The target was a DUF503 domain-containing protein from Oceanospirillales.

Target sequence: MTPTQHPNTSALLIVEFRLRLDGSQTTTERTQRLAPLLRHWGKLPHIAINETSAGLDTERAHCTIVILNNDAGAARKNADDILAWSERNLNAWIEDFQISTQ

Starting nanobody, numbered sequentially along the chain: QVQLVETGGGLVQAGGSLRLSCVASGGSFSFYPWGWFRQAPGKERDFVAGINRDEKQPYYQDSVKGRFTISRDNAKNTVYLQMNSLKPEDTAVYYCKAFRLPSSDEVLYYQVWGRGTLVTVSS

Co-folded model of the target and the binder:
Amino acid sequence: MTPTQHPNTSALLIVEFRLRLDGSQTTTERTQRLAPLLRHWGKLPHIAINETSAGLDTERAHCTIVILNNDAGAARKNADDILAWSERNLNAWIEDFQISTQ
Amino acid sequence: QVQLVETGGGLVQAGGSLRLSCVASGGSFSFYPWGWFRQAPGKERDFVAGINRDEKQPYYQDSVKGRFTISRDNAKNTVYLQMNSLKPEDTAVYYCKAFRLPSSDEVLYYQVWGRGTLVTVSS
């Protein structure tokens, strides 16, 4: 196998995920609105996810997601699936979904 | 590389309407959630409206709800902002924002901004 054609290169992806939560009025509600996301994805062995929201803006939420997989394509699929799931399952506008490595 | 270009700004009397357009061009694209932001002189850039790829639940800052409508045309890589019942406090440079989903072999560059279009609302 050659590196240029090898789909199984290990990958670490860090995702910074920012959301706007219409109608959220407290920081507790902001956290509660994210609970389905954390519960659904945080149980998977390849994914660590935590709320990293800062400040008092109750409508702006932030999650940091770390994806570690044996295959860069699989890691990217995880990230794409999280984004698509979030659009369908959270009542939120996806303001930013930044992916980086290392 | 991807560019976002806003058009449709200008001078309008209070109570009037404008329609802003933002066209994405250049580079490889993935589908984006899109948004509009504005910056009045001396203030920070502020959220106005956002729309996800599925278009079902647009999101608006409270001060523009009922007056502004965001929409998108995925075939034309364009997002729109229809602004009705304009007020002098709507005067700002309006920026289109999208984020780029990377291709399978590309992991960078998630946030793209346009250069802005000036909207001036006179009383």

All structures and effects on binding described here were a model's predictions, presumably reasonable guesses, and none was measured.

## Variant 1: P33L/R100L/S103Y

The starting nanobody served as the template. Its CDR1 residue P33 rested against target I94, while in CDR3, R100 had no stable contact and S103 grazed target R76. When P33L/R100L/S103Y was evaluated, it was predicted to bind far more weakly than the template. No reliable complex emerged. Losing the rigid proline may have loosened CDR1, but the three effects could not be separated.

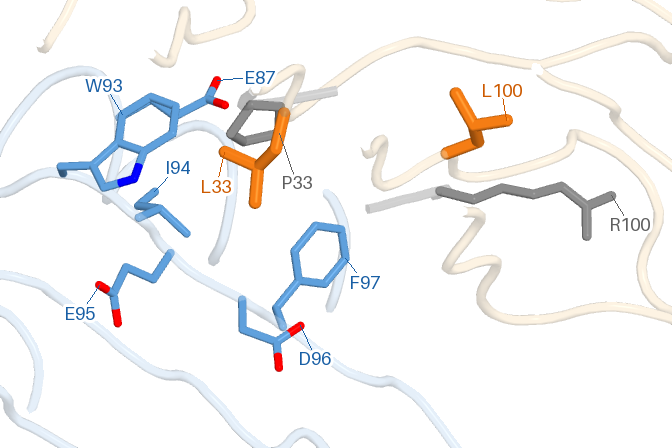
P33L and R100L near target W93, I94 and F97, with old side chains in gray, new ones in orange and target residues in blue. In every panel, a dashed line is a polar contact in that particular model; only those that persist from model to model count as bonds in the text.

## Variant 2: G35S/Y59L/K97R

Binder G35 brushed target W93. In CDR2, Y59 lay against target D22, N91, A92 and W93, hydrogen bonding to N91 and the A92 backbone. In CDR3, K97 hydrogen bonded to the target E95 backbone. In silico, G35S/Y59L/K97R lowered affinity sharply. The binder could not be placed with confidence. Leucine lacks tyrosine's ring and hydroxyl, a plausible cost, although the other substitutions may also have contributed.

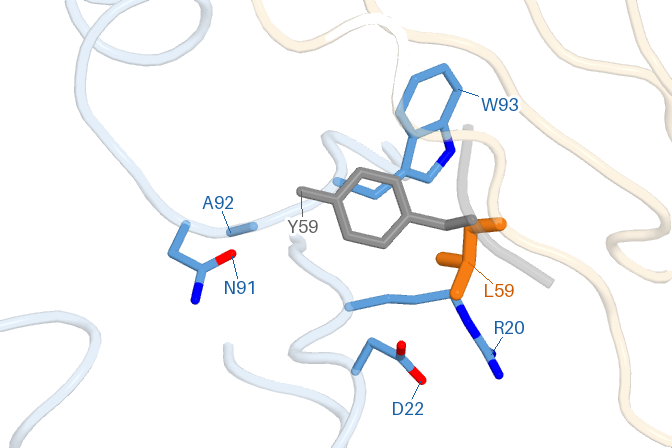
Y59L beside target D22, N91, A92 and W93.

## Variant 3: N52L/S103K/Q111R

N52 in CDR2 nestled against target E87 and W93 and hydrogen bonded to the backbones of A92 and I94. In CDR3, S103 lightly touched target R76, and Q111 skimmed target D96 and Q98. When N52L/S103K/Q111R was introduced, predicted binding was greatly weakened. The model found no dependable arrangement. Leucine cannot replace asparagine's side-chain hydrogen bonds, making N52L a likely, though unisolated, cause.

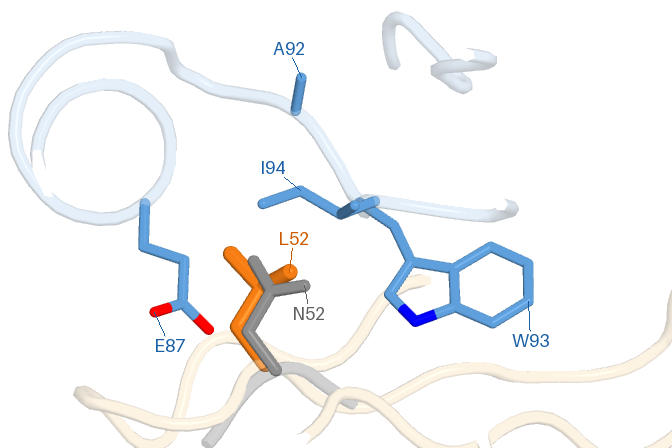
N52L near target E87, A92, W93 and I94, with the variant laid onto the template's pose.

## Variant 4: G35H/D54E/L108R

Each of these binder positions made only glancing contact: G35 with target W93, D54 in CDR2 with target E87, and L108 in CDR3 with target I99. On evaluation, G35H/D54E/L108R was expected to bind much more weakly than the template. No convincing complex formed. Histidine may have crowded target W93 where glycine had left room, but its effect was not tested alone.

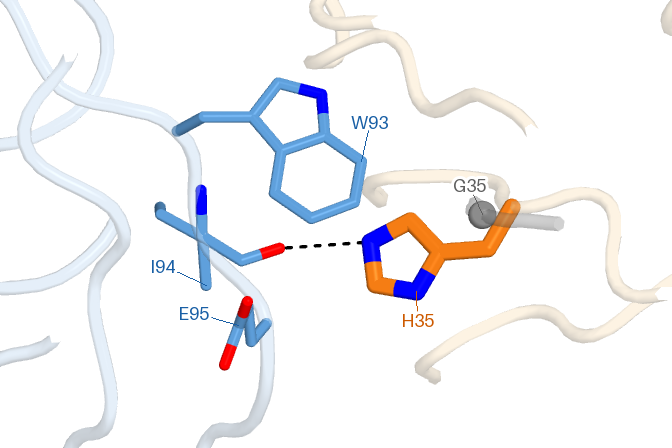
G35H next to target W93, I94 and E95.

## Variant 5: S104E

S104 in the binder's CDR3 was just within reach of target R76. In silico, S104E left affinity about the same, and the template was retained. Glutamate could in principle have paired with the arginine, but it made no lasting target contact. A nearby opposite charge was evidently not enough to produce a salt bridge.

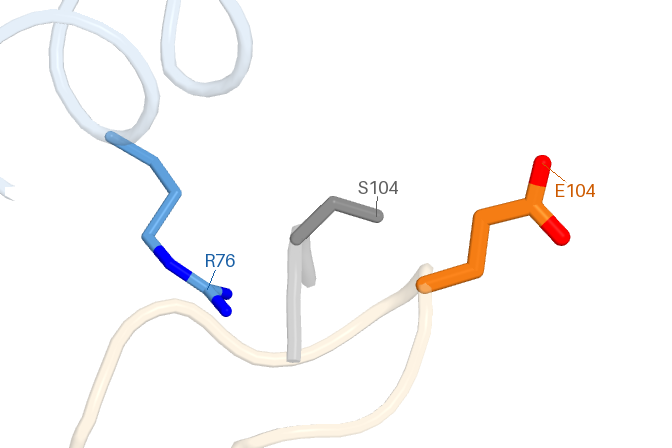
S104E and target R76.

## Variant 6: E55S/F99L/S103Y

E55 in CDR2 had no regular target contact. In CDR3, F99 lay across target E95, D96 and F97, and S103 grazed target R76. When E55S/F99L/S103Y was introduced, predicted binding was greatly improved, and this variant became the template.

Binder L99 kept the contact with target F97, while S55 and Y103 only brushed target E87 and R76, respectively. Elsewhere, the binder's S104 backbone gained a hydrogen bond to target R76, and Q111 settled against target D96, although binder D54 now sat near the like-charged target E87. The smaller leucine may have let CDR3 seat better, and removing E55 may have eased repulsion from an acidic surface. No single substitution could be credited.

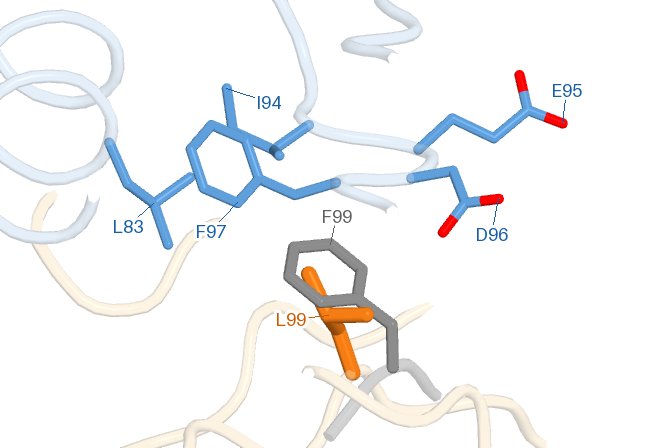
F99L among target I94, E95, D96 and F97.

## Variant 7: D54Y/K97L/Y109L

Binder D54 lay near target E87, and K97 bonded to the target E95 backbone. Y109 in CDR3 hydrogen bonded to target D80 and covered L83, F97 and I99. Once evaluated, D54Y/K97L/Y109L was predicted to bind more weakly than the template.

Y54 contacted target E87 and R88, with a backbone hydrogen bond to E87. L97 touched target W93 but lost the E95 bond, and L109 retained only target F97. Binder Q111 exchanged a hydrogen bond to target D96 for one to the E95 backbone. The losses at binder positions 97 and 109 probably outweighed any relief of charge repulsion.

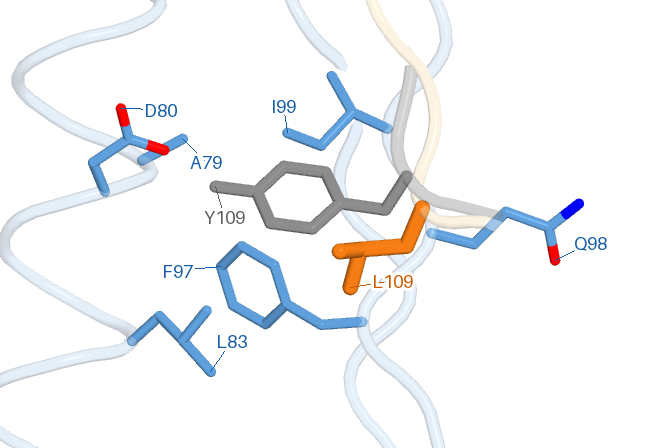
Y109L near target D80, L83, F97 and I99.

## Variant 8: P33V/G50F/K97N

Binder P33 leaned on target I94, G50 in CDR2 skimmed target W93, and K97 bonded to the target E95 backbone. In silico, P33V/G50F/K97N reduced affinity steeply. The binding geometry was left uncertain. Phenylalanine may not have fitted beside target W93, and asparagine may have been too short to replace lysine, but neither explanation was tested separately.

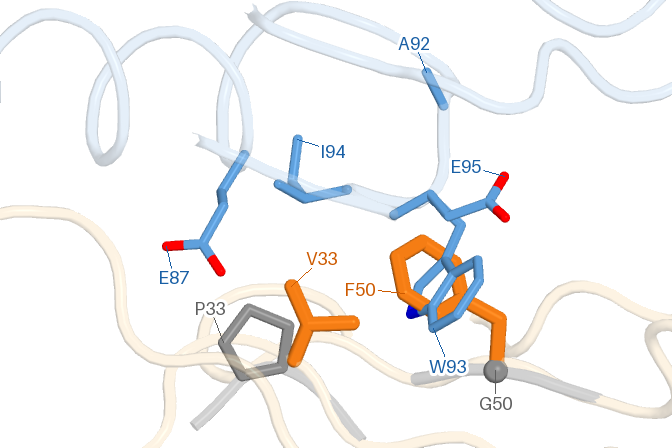
G50F and P33V near target W93 and I94, with the variant laid onto the template's pose.

## Variant 9: I51V/L99P/V107Y

I51 in CDR2 lightly touched target W93. In CDR3, L99 rested on target F97, and V107 grazed target R76, I99 and T101. When I51V/L99P/V107Y was introduced, modelled binding was severely weakened.

V51 behaved much like isoleucine, and Y107 made fuller contact with its three target neighbors. However, P99 lost hold of the target, and the binder's S104 backbone bond to target R76 disappeared. Proline may have distorted CDR3 at a cost that added contact elsewhere could not repay.

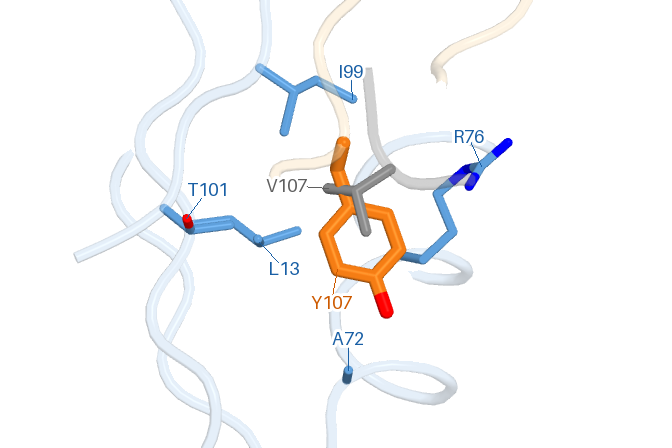
V107Y beside target R76, I99 and T101.

## Variant 10: N52Y

Binder N52 sat against target E87 and W93, bonding to the backbones of A92 and I94. When evaluated, N52Y was predicted to bind far more weakly than the template. No trustworthy complex was obtained. This single substitution isolated the position's importance: a bulky ring probably could neither fit the site nor reproduce the small amide's hydrogen bonds.

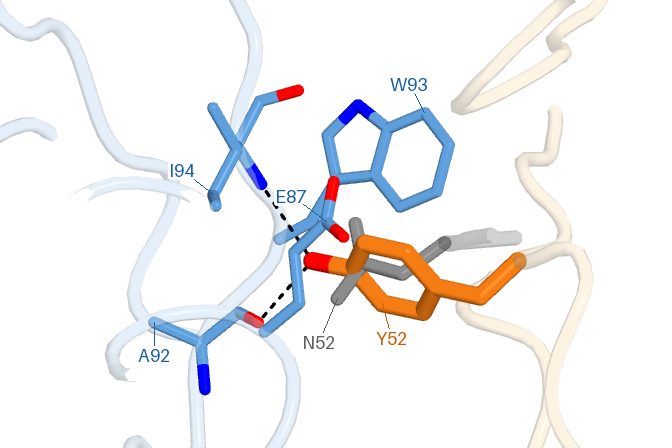
N52Y among target E87, A92, W93 and I94.

## Variant 11: Q57K

Q57 in the binder's CDR2 had no persistent contact with the target. In silico, Q57K raised affinity, and the variant became the template. The lysine formed a salt bridge with D22, a target loop residue that binder K65 had already engaged in the starting design. The gain most likely came from this added charge pair, obtained without sacrificing an existing contact at position 57.

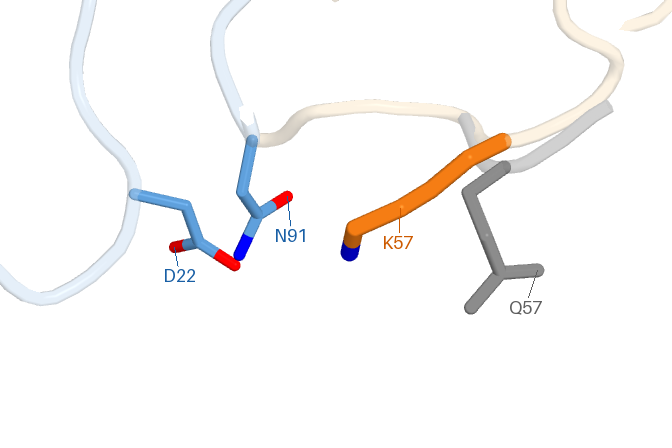
Q57K near target D22 and N91.

## Variant 12: D54S/L108D/Q111G

Binder D54 remained close to the similarly charged target E87. L108 lay against target I99, and Q111 both touched and hydrogen bonded to target D96. When D54S/L108D/Q111G was introduced, predicted binding was improved, and all three substitutions entered the template.

S54 made a backbone hydrogen bond to target E87, D108 had no stable contact, and G111 only grazed target D96. Binder Y109 gained contact with target A79, while Y59 lost its hydrogen bond to target N91. Relief of repulsion at E87 and a better seated CDR3 may have outweighed the lost contacts, though the contributions were not separable.

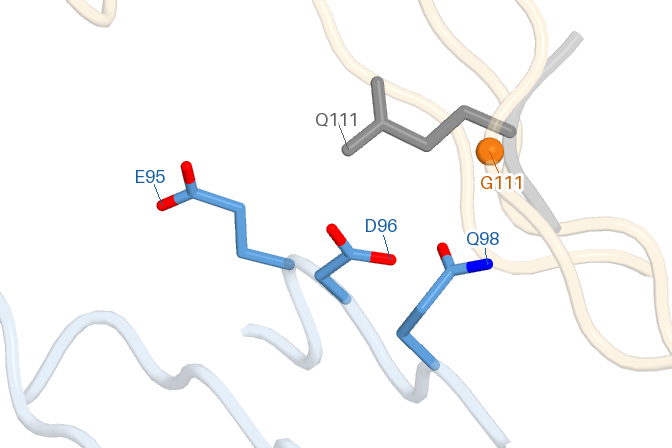
Q111G beside target E95, D96 and Q98.

## Variant 13: Y59T

Binder Y59 still spanned target D22, N91, A92 and W93 and bonded to the A92 backbone. On evaluation, Y59T was expected to bind more weakly than the template. Threonine kept contact with target D22 and W93 but lost N91 and A92, including the hydrogen bond. A hydroxyl apparently needed the reach of the tyrosine ring to be useful here.

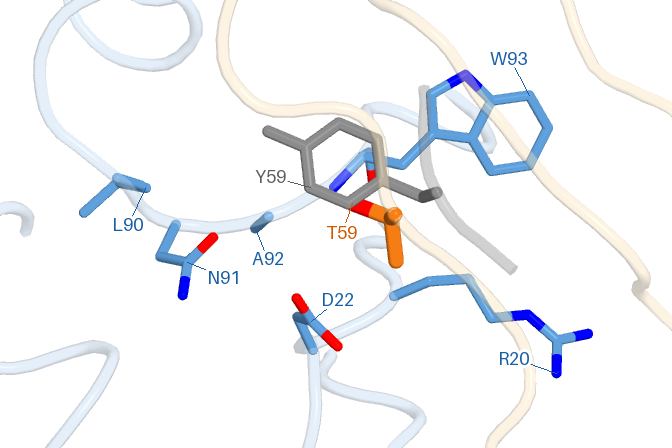
Y59T near target D22, N91, A92 and W93.

## Variant 14: R53L/V107E/Y109D

R53 in CDR2 now only brushed target A84 and E87, and binder V107 rested against target R76. Y109 hydrogen bonded to target R76 and D80 and lay against R76, A79, L83, F97 and I99. In silico, R53L/V107E/Y109D lowered affinity greatly.

L53 made a backbone hydrogen bond to target E87, but E107 had no lasting contact, and D109 sat near the like-charged target D96. Binder P102 lost its hold on target R76, and I51 lost a backbone bond to target W93. New contacts from binder Y59 to target N91 and L99 to target I94 did not compensate. Replacing an aromatic residue with an acid on a largely hydrophobic patch was probably the main cost.

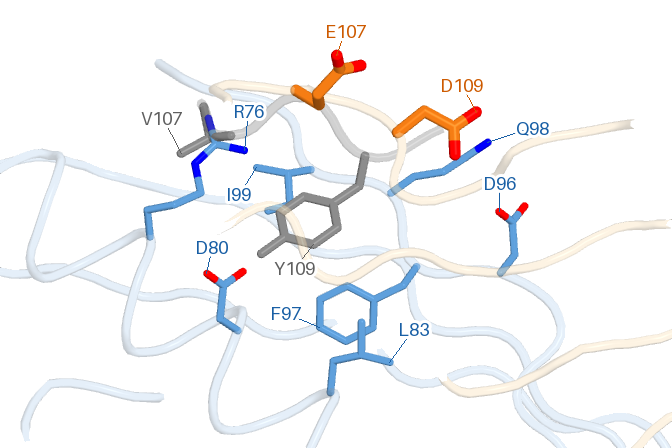
Y109D and V107E near target R76, D80, L83, D96 and F97.

## Variant 15: N52R/K97D/D105E

Binder N52 bonded to the target A92 and I94 backbones. K97 bonded to the target E95 backbone and now also formed a salt bridge with D96, while D105 in CDR3 skimmed target R76. When N52R/K97D/D105E was introduced, computed binding was drastically weakened. The model settled on no reliable placement. Arginine was probably too large for position 52, and the charge reversal at 97 could have repelled target D96; either might have sufficed.

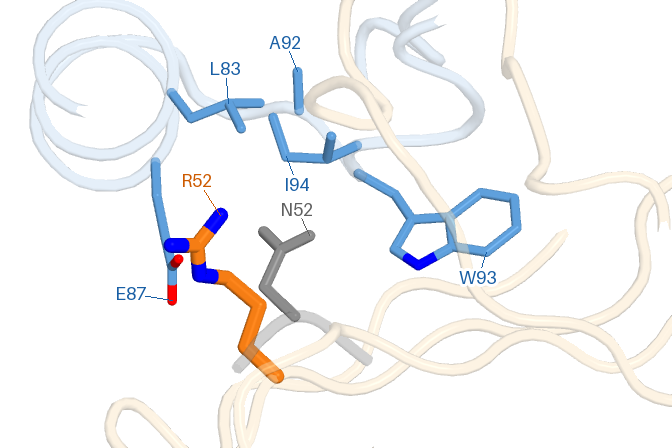
N52R near target E87, A92, W93 and I94, with the variant laid onto the template's pose.

## Variant 16: N52Y

In the current template, binder N52 retained its contacts with target E87 and W93 and its bonds to the A92 and I94 backbones. Evaluated in this background, N52Y was predicted to bind much more weakly. As in variant 10, no credible complex emerged, suggesting that the intervening gains had not relaxed the need for a small polar side chain.

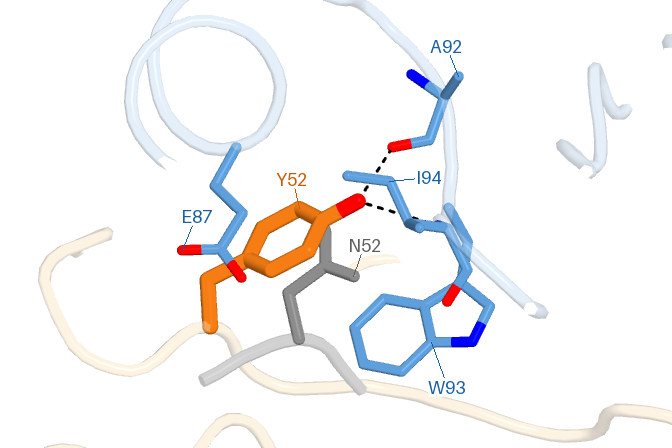
N52Y beside target E87, A92, W93 and I94.

## Variant 17: P33N

P33 in the binder's CDR1 still rested against target I94. In silico, P33N lowered affinity. Asparagine hydrogen bonded to the target I94 backbone, binder L101 gained contact with target L83, and V107 and D108 gained polar links to target R76. However, binder I51 and S54 lost their backbone bonds to target W93 and E87, and N52 lost contact with E87. Proline's nonpolar, rigid ring probably helped keep the neighboring CDR2 seated, consistent with the poor predictions for variants containing P33L or P33V.

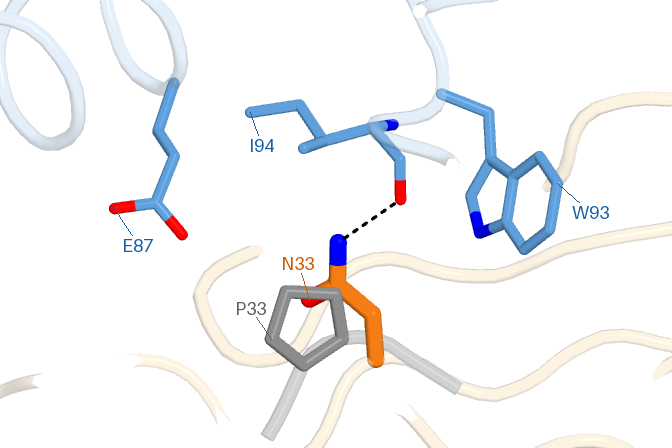
P33N near target E87, W93 and I94.

## What the predictions favored

The best design was variant 12, carrying D54S/E55S/Q57K/F99L/S103Y/L108D/Q111G. It had a confidently modelled interface and was predicted to bind far more strongly than the starting nanobody.

Final sequence: QVQLVETGGGLVQAGGSLRLSCVASGGSFSFYPWGWFRQAPGKERDFVAGINRSSKKPYYQDSVKGRFTISRDNAKNTVYLQMNSLKPEDTAVYYCKALRLPYSDEVDYYGVWGRGTLVTVSS

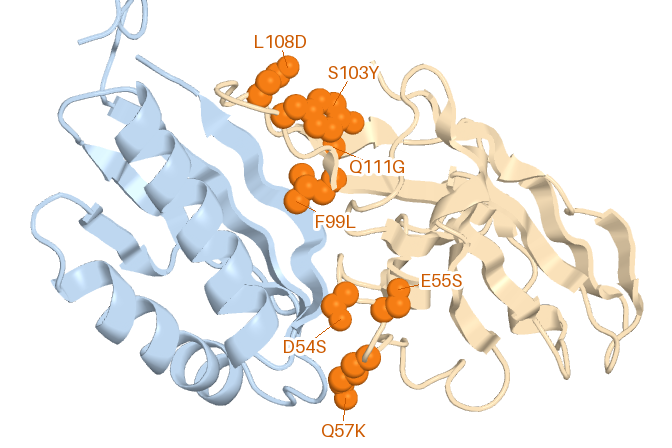
The final complex, with the target in pale blue, the binder in pale orange and side chains that differ from the start as orange spheres.

The predictions favored a binder built around the target strand from A92 to I99. Binder F37 and F47 lay against target W93, and the W34 and I51 backbones hydrogen bonded to it. Single substitutions supported keeping a small amide at binder position 52, proline at 33 against target I94, and tyrosine at 59 to reach target A92.

Around this core, the target's acidic residues favored positive or neutral partners: lysine at binder positions 57 and 65 for target D22, lysine at 97 for target D96 and the E95 backbone, and uncharged serines at 54 and 55 near target E87. In CDR3, the favored arrangement placed leucine at 99 against target F97 and tyrosine at 109 between the target's helix and strand. Target R76 was held largely by the backbones of binder P102, S104 and E106, and an added glutamate at 104 brought no predicted benefit.

The clearest things to avoid were bulk at binder position 52, shortening Y59 and replacing P33. On the weaker evidence of combined substitutions, the predictions also disfavored enlarging binder G35 or G50 beside target W93, proline at 99, and replacing K97 or Y109, especially with an acid.